Client: Which surface of the target does this nanobody cover?

Consultant: A helical patch, with its connecting loop, on a Flavobacterium helix-turn-helix transcriptional regulator. All structures and outcomes here come from computation, not experiment.

Client: Here is the target: MLFFRWWHFYCVKELDEIEIVKSVGNKVRETRILRGLSQATLSYDANIPKNQVGRIERGEISTSIITLFKICKALDIQIQELFI

And the starting nanobody: QVQLQESGGGLVQPGGSLTLSCAASGYTGSIITMGWFRQAPGKENEGVAAIVIADGYLTYADSVKGRFTISRDNAKDTVYLRMNSLKPEDTAIYYCASITSDNRSGRGWNYWGQGTQVTVSS

Co-folded model of the target and the binder:
């Protein structure tokens, strides 16, 4: 019971983190597409390294709040819109 | 010469449905993304829905999620916007637009249709 509870808690926590990273990435991708921006152009406008936009959008990396803020500024949205 | 031709607009009652279509022709490069925009009187043009051609990725504005569906016919370079549960605030001119491989800026939608009016009124 205790090992199962520890493993269940740990696995559920990882799934929540994976889901939020993917959900944020999906919202970035949706907004970028409607704005008509390439991933390269968004990275330039947000002043972040090349290819980081693609990795964020696919949920392959978690990123800092500062990086998300730069992306939101480039997309002209509020940061809270990434979490709805 | 690139052409986007919308059709299917009209007058509908609240709660009703319409399907818009947009046929694309005359491209010299490849179509990357097709989508729908709308402009209501006194409002800015807003993105409604888009489909990325290569992988079929769909995106929608929050205001239309669950009510509108974008789809495409690969054989004809045609996209559709099925609009259900229409509300008076959906009243607008709806534009088809595309992003193509010859868009060197990486910004904006580089081809636009003429627009089709959708009016939702009792």
């Amino acid at each position: 019971m205790l090992f199962f509870r520890w493993w269940h808690f740990y696995c559920v926590k990882e799934l929540d983190e994976i889901e939020i990273v993917k959900s944020v990435g999906n919202k970035v991708r949706e907004t970028r597409i409607l704005r008509g921006l390439s991933q390269a152009t968004l990275s330039y406008d947000a002043n972040i390294p090349k290819n980081q936009v693609g990795r964020i959008e696919r949920g392959e990396i978690s990123t800092s709040i500062i990086t998300l803020f730069k992306i939101c500024k480039a997309l002209d949205i509020q940061i809270q819109e990434l979490f709805i | 010469q690139v052409q986007l031709q919308e059709s299917g607009g009209g007058l509908v009652q609240p709660g009703g449905s319409l399907t818009l279509s947009c046929a694309a022709s005359g491209y010299t490069g490849s179509i990357i993304t097709m989508g729908w925009f709308r402009q209501a009187p006194g409002k800015e043009n807003e993105g409604v829905a888009a489909i990325v051609i290569a992988d079929g990725y769909l995106t929608y504005a929050d205001s239309v999620k669950g009510r509108f569906t974008i789809s495409r016919d690969n054989a004809k370079d045609t996209v559709y916007l099925r609009m259900n549960s229409l509300k008076p605030e959906d009243t607008a001119i709806y534009y088809c637009a595309s992003i193509t491989s010859d868009n060197r800026s990486g910004r904006g939608w580089n081809y636009w249709g003429q627009g089709t009016q959708v009016t939702v009124s009792s």

Numbering is sequential along each chain. Trial 1 is p.Arg107Glu/p.Trp109Phe, in CDR3. Arg107 forms a salt bridge with target Asp45, and Trp109 hydrogen-bonds to target Leu34's backbone. Is the pair tolerated?

Consultant: No, predicted affinity falls sharply, and no reliable pose emerges. Either mutation could be responsible.

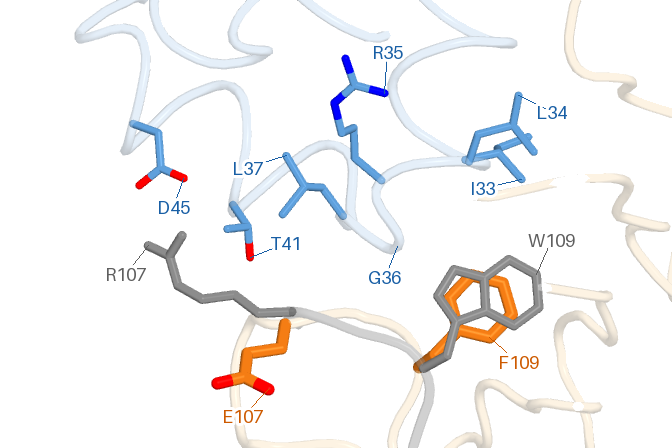
The p.Arg107Glu/p.Trp109Phe sites, old side chains gray and new orange, with target Leu34, Gly36 and Asp45 in blue. The close-ups each come from a single predicted structure, whose polar contacts are dashed; only those that persist from model to model count as bonds in the text.

Client: Trial 2 is p.Arg107Glu alone. The arginine also lies against target Leu37 and Thr41. The binding consequence?

Consultant: Decline, predicted to be steep, with no dependable pose. In this parent, glutamate probably repels target Asp45.

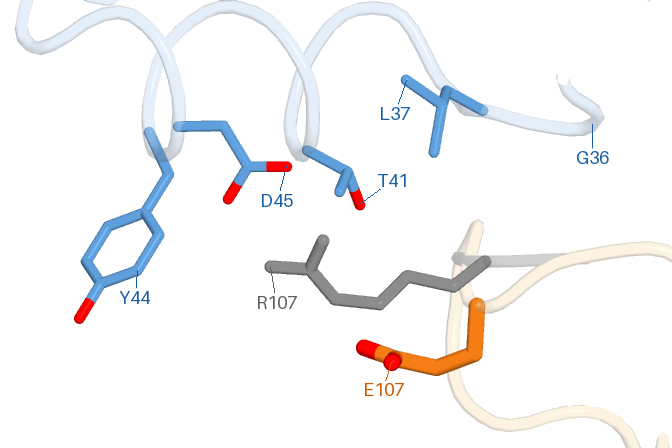
Mutation p.Arg107Glu beside target Leu37, Thr41 and Asp45.

Client: Trial 3 is p.Asp55Ser/p.Tyr57Ala/p.Arg107Phe/p.Gly108Ser. In CDR2, Asp55 pairs with target Arg29 and Tyr57 covers that helix; in CDR3, Arg107 pairs with target Asp45 and Gly108 bonds to target Gly36. Is this a worse binder?

Consultant: Yes, far worse in the prediction, with no credible pose. Removing salt bridges and aromatic packing together may cost too much.

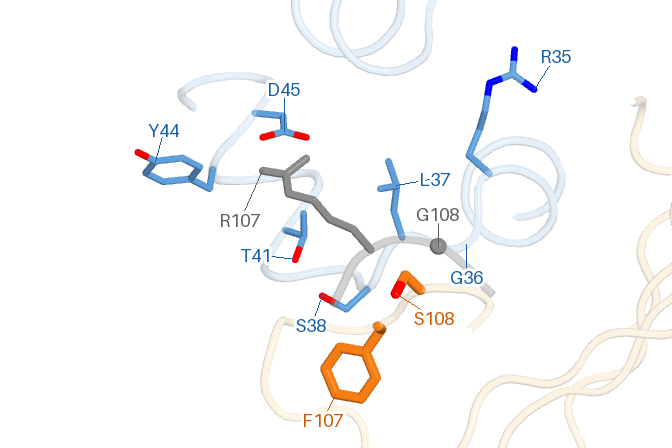
The p.Arg107Phe/p.Gly108Ser sites near target Gly36 and Asp45.

Client: Trial 4 is p.Ile99Glu/p.Gly108Ser, at CDR3 residues that both touch target Gly36. Stronger or weaker than the parent?

Consultant: Weaker, as modelled. Glu99 reaches target Ser38, but Ser108 only grazes Gly36. Losing glycine's backbone hydrogen bond, plus binder Asp62's salt bridge to target Lys27, may outweigh new contacts elsewhere.

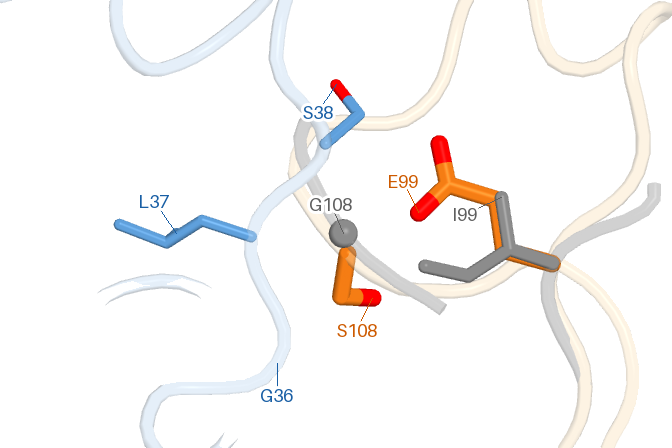
Mutations p.Ile99Glu/p.Gly108Ser beside target Gly36, Leu37 and Ser38.

Client: Trial 5 is p.Val52Thr/p.Ile99Glu. Val52, in CDR2, rests on target Ile33, and Ile99 on target Gly36. Would this tighten or loosen the grip?

Consultant: Tighten it, by prediction, so this becomes the parent. The pose shifts: Thr52 meets target Arg29, while Glu99 forms a salt bridge with target Arg32 and bonds to target Gln39's backbone. Satisfying that carboxylate plausibly helps, though neither mutation is tested alone.

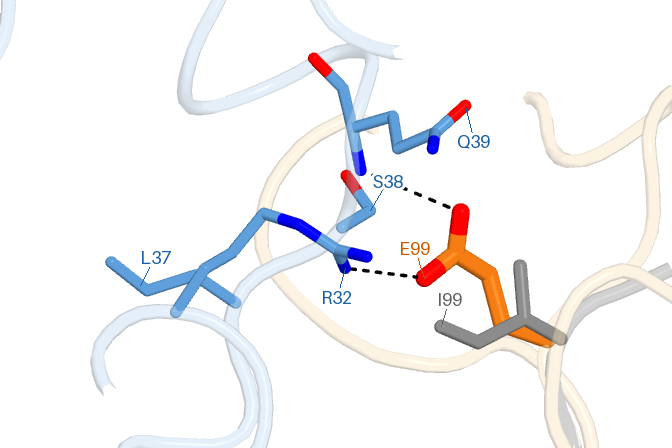
Mutation p.Ile99Glu with target Arg32, Ser38 and Gln39.

Client: Trial 6 is p.Thr52Tyr/p.Thr59Asn/p.Gly106Asn/p.Trp109Ser. The CDR2 threonines lie along the target helix carrying Arg29 and Leu34, Gly106 bonds to target Thr41, and Trp109 covers target Ile33 and Gly36. Is affinity preserved?

Consultant: No, a large loss is predicted, without a convincing pose. Stripping away the tryptophan ring is one possible cause.

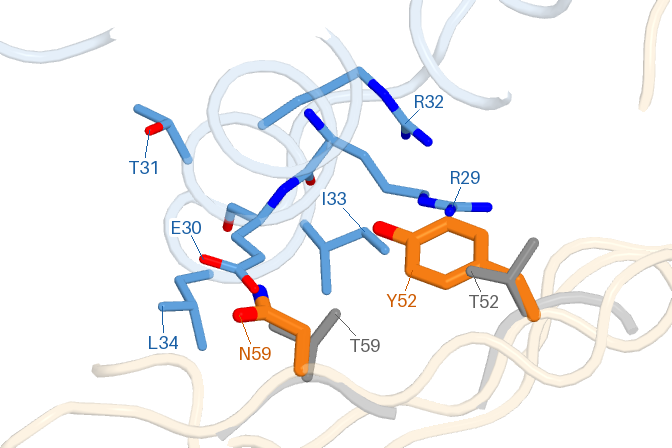
The p.Thr52Tyr/p.Thr59Asn sites along target Arg29, Glu30 and Leu34.

Client: Trial 7 is p.Thr59His/p.Trp109Ser. Thr59 contacts target Glu30, Ile33 and Leu34; Trp109, besides packing, bonds to target Leu37's backbone. A verdict on the effect?

Consultant: Decline, computed to be severe, with the placement uncertain. Histidine may crowd the helix, or serine may leave a gap.

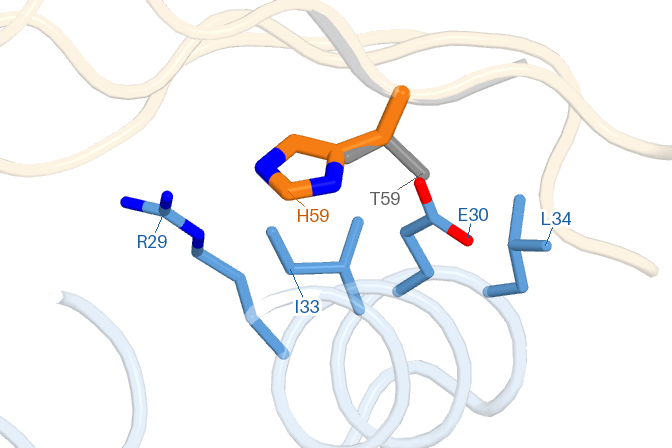
Mutation p.Thr59His near target Glu30, Ile33 and Leu34.

Client: Trial 8 is p.Trp109Phe, changing that same ring over target Ile33 and Gly36. Does it bind worse than the parent?

Consultant: No, it is predicted to bind better and is carried forward. Phe109 keeps the packing without the hydrogen bond. Binder Gly108 regains its backbone bond to target Gly36, although Glu99 loses its salt bridge. The smaller ring may let CDR3 settle against the target loop.

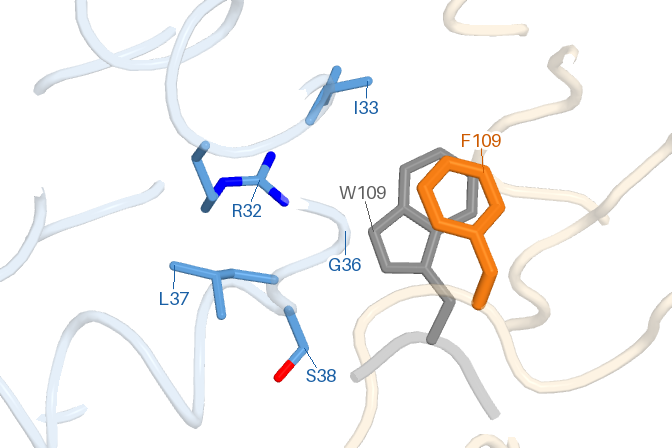
Mutation p.Trp109Phe with target Ile33, Gly36 and Leu37.

Client: Trial 9 is p.Thr33Ser/p.Thr52Ser/p.Asp55Arg/p.Phe109Tyr. Thr33, in CDR1, and Thr52 brush target Ile33, Phe109 rests on it, and Asp55 pairs with target Arg29. A stronger binder or a weaker one?

Consultant: Much weaker, the prediction says, with no trustworthy pose. Arginine facing target Arg29 probably brings repulsion, though the other mutations may contribute.

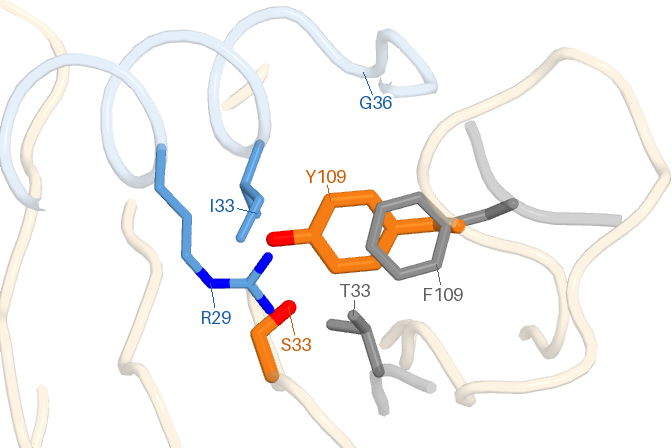
The p.Thr33Ser/p.Phe109Tyr sites near target Arg29, Ile33 and Gly36.

Client: Trial 10 is p.Thr33Val/p.Arg104Asp/p.Arg107Glu/p.Gly108Ser. Thr33 grazes target Ile33. In CDR3, Arg104 has no steady partner, Arg107 skims target Gly36 and Ser38, and Gly108 bonds to Gly36. A tighter or looser grip?

Consultant: Tighter, as modelled, making this the parent. Val33 packs against target Ile33, Asp104 pairs with target Lys50, and Glu107's backbone bonds to target Ser38 and Thr41. Ser108 makes only light contact, and binder Glu99 recovers its salt bridge. No single mutation can take the credit. Arg107 has already left target Asp45 in the preceding parent, which may explain why glutamate is acceptable here, unlike in trial 2.

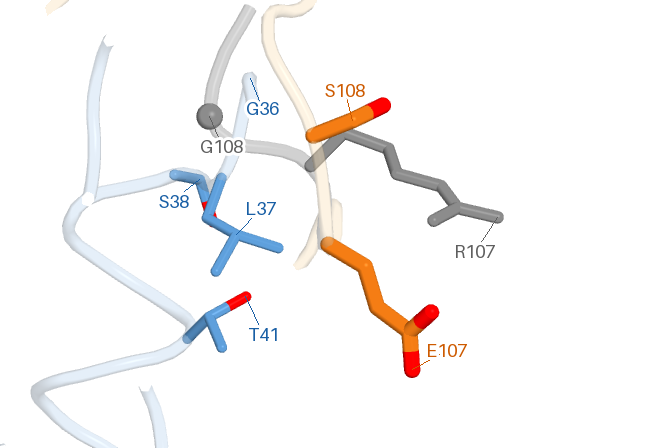
The p.Arg107Glu/p.Gly108Ser sites beside target Gly36, Ser38 and Thr41.

Client: Trial 11 is p.Tyr57Lys/p.Thr59Asp/p.Asp104Glu/p.Gly106Asn. Tyr57 and Thr59 touch target Glu30, Asp104 pairs with target Lys50, and Gly106 bonds to target Ser38. Are these mutations tolerated?

Consultant: No, expected affinity drops heavily, and the pose is unresolved. Asp59 might repel target Glu30, and losing the tyrosine ring or the glycine could also hurt.

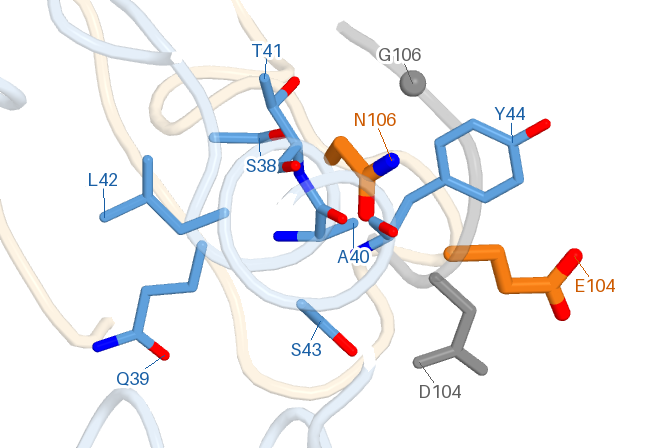
The p.Asp104Glu/p.Gly106Asn sites near target Ser38, Ala40 and Thr41.

Client: Trial 12 is p.Phe109Met. Phe109 sits against target Ile33, Gly36 and Leu37, sharing a backbone bond with Gly36. The consequence?

Consultant: Decline, and a large predicted one, leaving no reliable pose. Methionine is hydrophobic too, so this patch seems to need a flat, rigid ring.

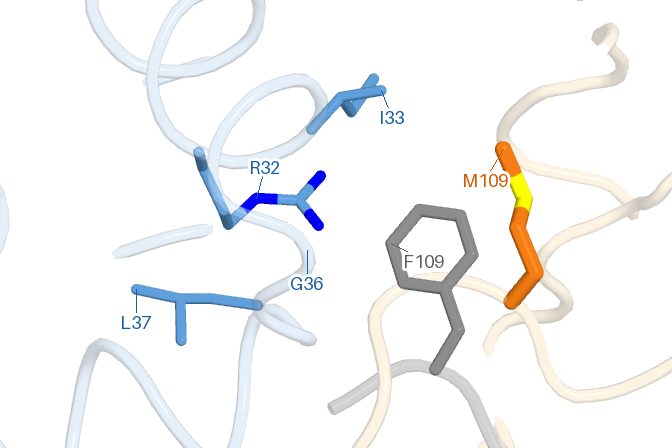
Mutation p.Phe109Met beside target Ile33, Gly36 and Leu37.

Client: Trial 13 is p.Ser105Glu, at a CDR3 serine that just brushes target Ala40. Is the binder worse for it?

Consultant: No, predicted binding is about the same, and the parent stays. Glu105 also just brushes Ala40, suggesting a peripheral position.

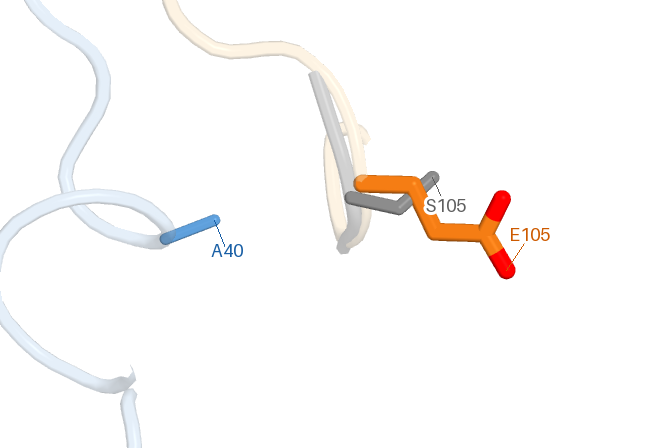
Mutation p.Ser105Glu near target Ala40.

Client: Trial 14 is p.Asp55Arg/p.Ser101Leu/p.Asp104Asn/p.Gly106Tyr. Asp55 pairs with target Arg29, Ser101's backbone and Asp104 hold target Lys50, and Gly106 bonds to target Ser38. Stronger or weaker?

Consultant: Far weaker by computation, with no settled pose. Taking acidic partners from target Arg29 and Lys50 is a plausible cause, as is bulk at binder position 106.

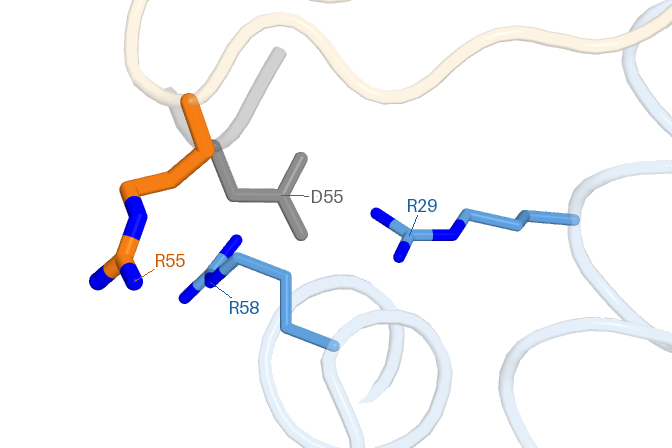
Mutation p.Asp55Arg with target Arg29 and Arg58.

Client: Trial 15 is p.Asn103Leu/p.Gly106Leu. These CDR3 residues bond through their backbones to target Lys50 and Ser38, respectively. Would the grip tighten or loosen?

Consultant: Loosen greatly, in the prediction. Leu103 finds no steady partner, and Leu106's backbone bonds to target Thr41 instead. Binder Ser101 and Glu107 also lose backbone bonds, suggesting that the loop is displaced.

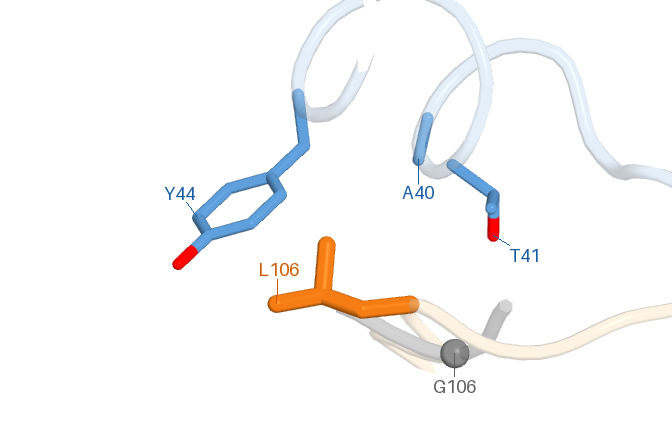
Mutation p.Gly106Leu near target Ala40, Thr41 and Tyr44.

Client: Trial 16 is p.Gly106Ala, adding a methyl group where the backbone bonds to target Ser38. Is it tolerated without loss of affinity?

Consultant: No, predicted affinity plunges, and no clear pose remains. The loop probably needs glycine's small size or its unusual backbone angles.

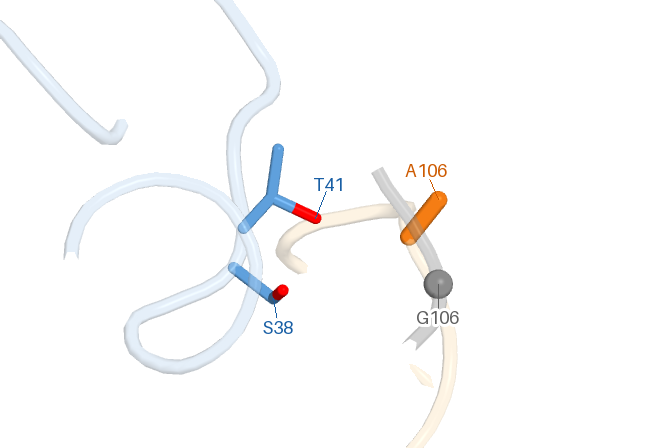
Mutation p.Gly106Ala beside target Ser38 and Thr41.

Client: Trial 17 is p.Val33Met/p.Tyr57Glu/p.Ser108Glu/p.Phe109Ser. Val33 and Phe109 contact target Ile33, Tyr57 bonds to target Glu30, and Ser108 skims the target loop. A verdict on the result?

Consultant: Decline, modelled as drastic, with no dependable pose. Losing both aromatic rings likely removes important packing.

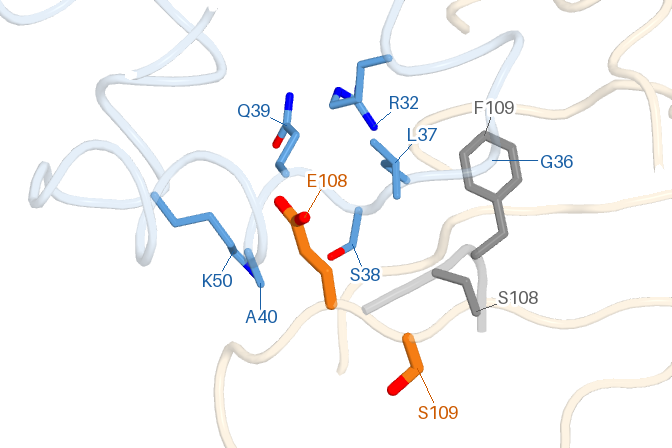
The p.Ser108Glu/p.Phe109Ser sites near target Gly36, Leu37 and Ser38.

Client: Trial 18 is p.Ile32Val/p.Ser101Asn/p.Ser105Val/p.Gly106Leu. Ile32, in CDR1, leans on target Gln39; the others touch target Lys50, Ala40 and Ser38, respectively. Is this worse than the parent?

Consultant: Yes, it is expected to bind far worse. Leu106 reaches target Tyr44, but the other new residues lack steady contacts, and binder Asn103 and Glu107 lose backbone bonds. Replacing Gly106 is again a suspect.

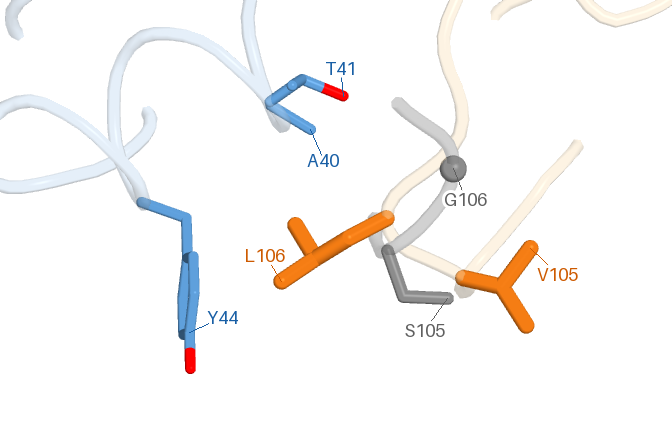
The p.Ser105Val/p.Gly106Leu sites beside target Ala40, Thr41 and Tyr44.

Client: Which design is best overall?

Consultant: The one from trial 10, predicted to bind far better than the start. It carries p.Thr33Val/p.Val52Thr/p.Ile99Glu/p.Arg104Asp/p.Arg107Glu/p.Gly108Ser/p.Trp109Phe, and its interface is confidently modelled.

Its sequence is: QVQLQESGGGLVQPGGSLTLSCAASGYTGSIIVMGWFRQAPGKENEGVAAITIADGYLTYADSVKGRFTISRDNAKDTVYLRMNSLKPEDTAIYYCASETSDNDSGESFNYWGQGTQVTVSS

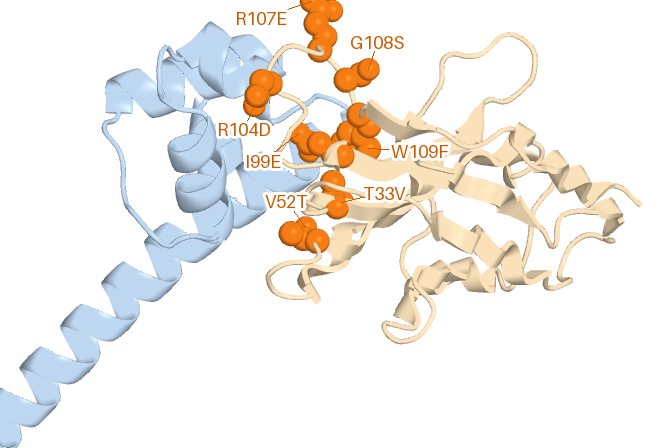
The whole final complex, target pale blue and binder pale orange, with side chains that differ from the start as orange spheres.

Client: So what does this target want from a binder?

Consultant: The predictions favor acidic side chains at binder positions 55, 99 and 104, facing target Arg29, Arg32 and Lys50. They favor phenylalanine at 109 over tryptophan or methionine, with binder Val33 joining it on target Ile33, and binder Tyr57 and Thr59 lying along that helix. They also favor glycine at 106, in a CDR3 whose backbone bonds to target Ser38 and Thr41. The preferences at 106 and 109 rest on single mutations; the others rest on contacts and combined changes.

They argue against adding a side chain at 106, dropping the ring at 109 and, less certainly, placing a positive charge at 55. The suitable charge at 107 appears to depend on the pose, so avoid glutamate there while that position faces target Asp45.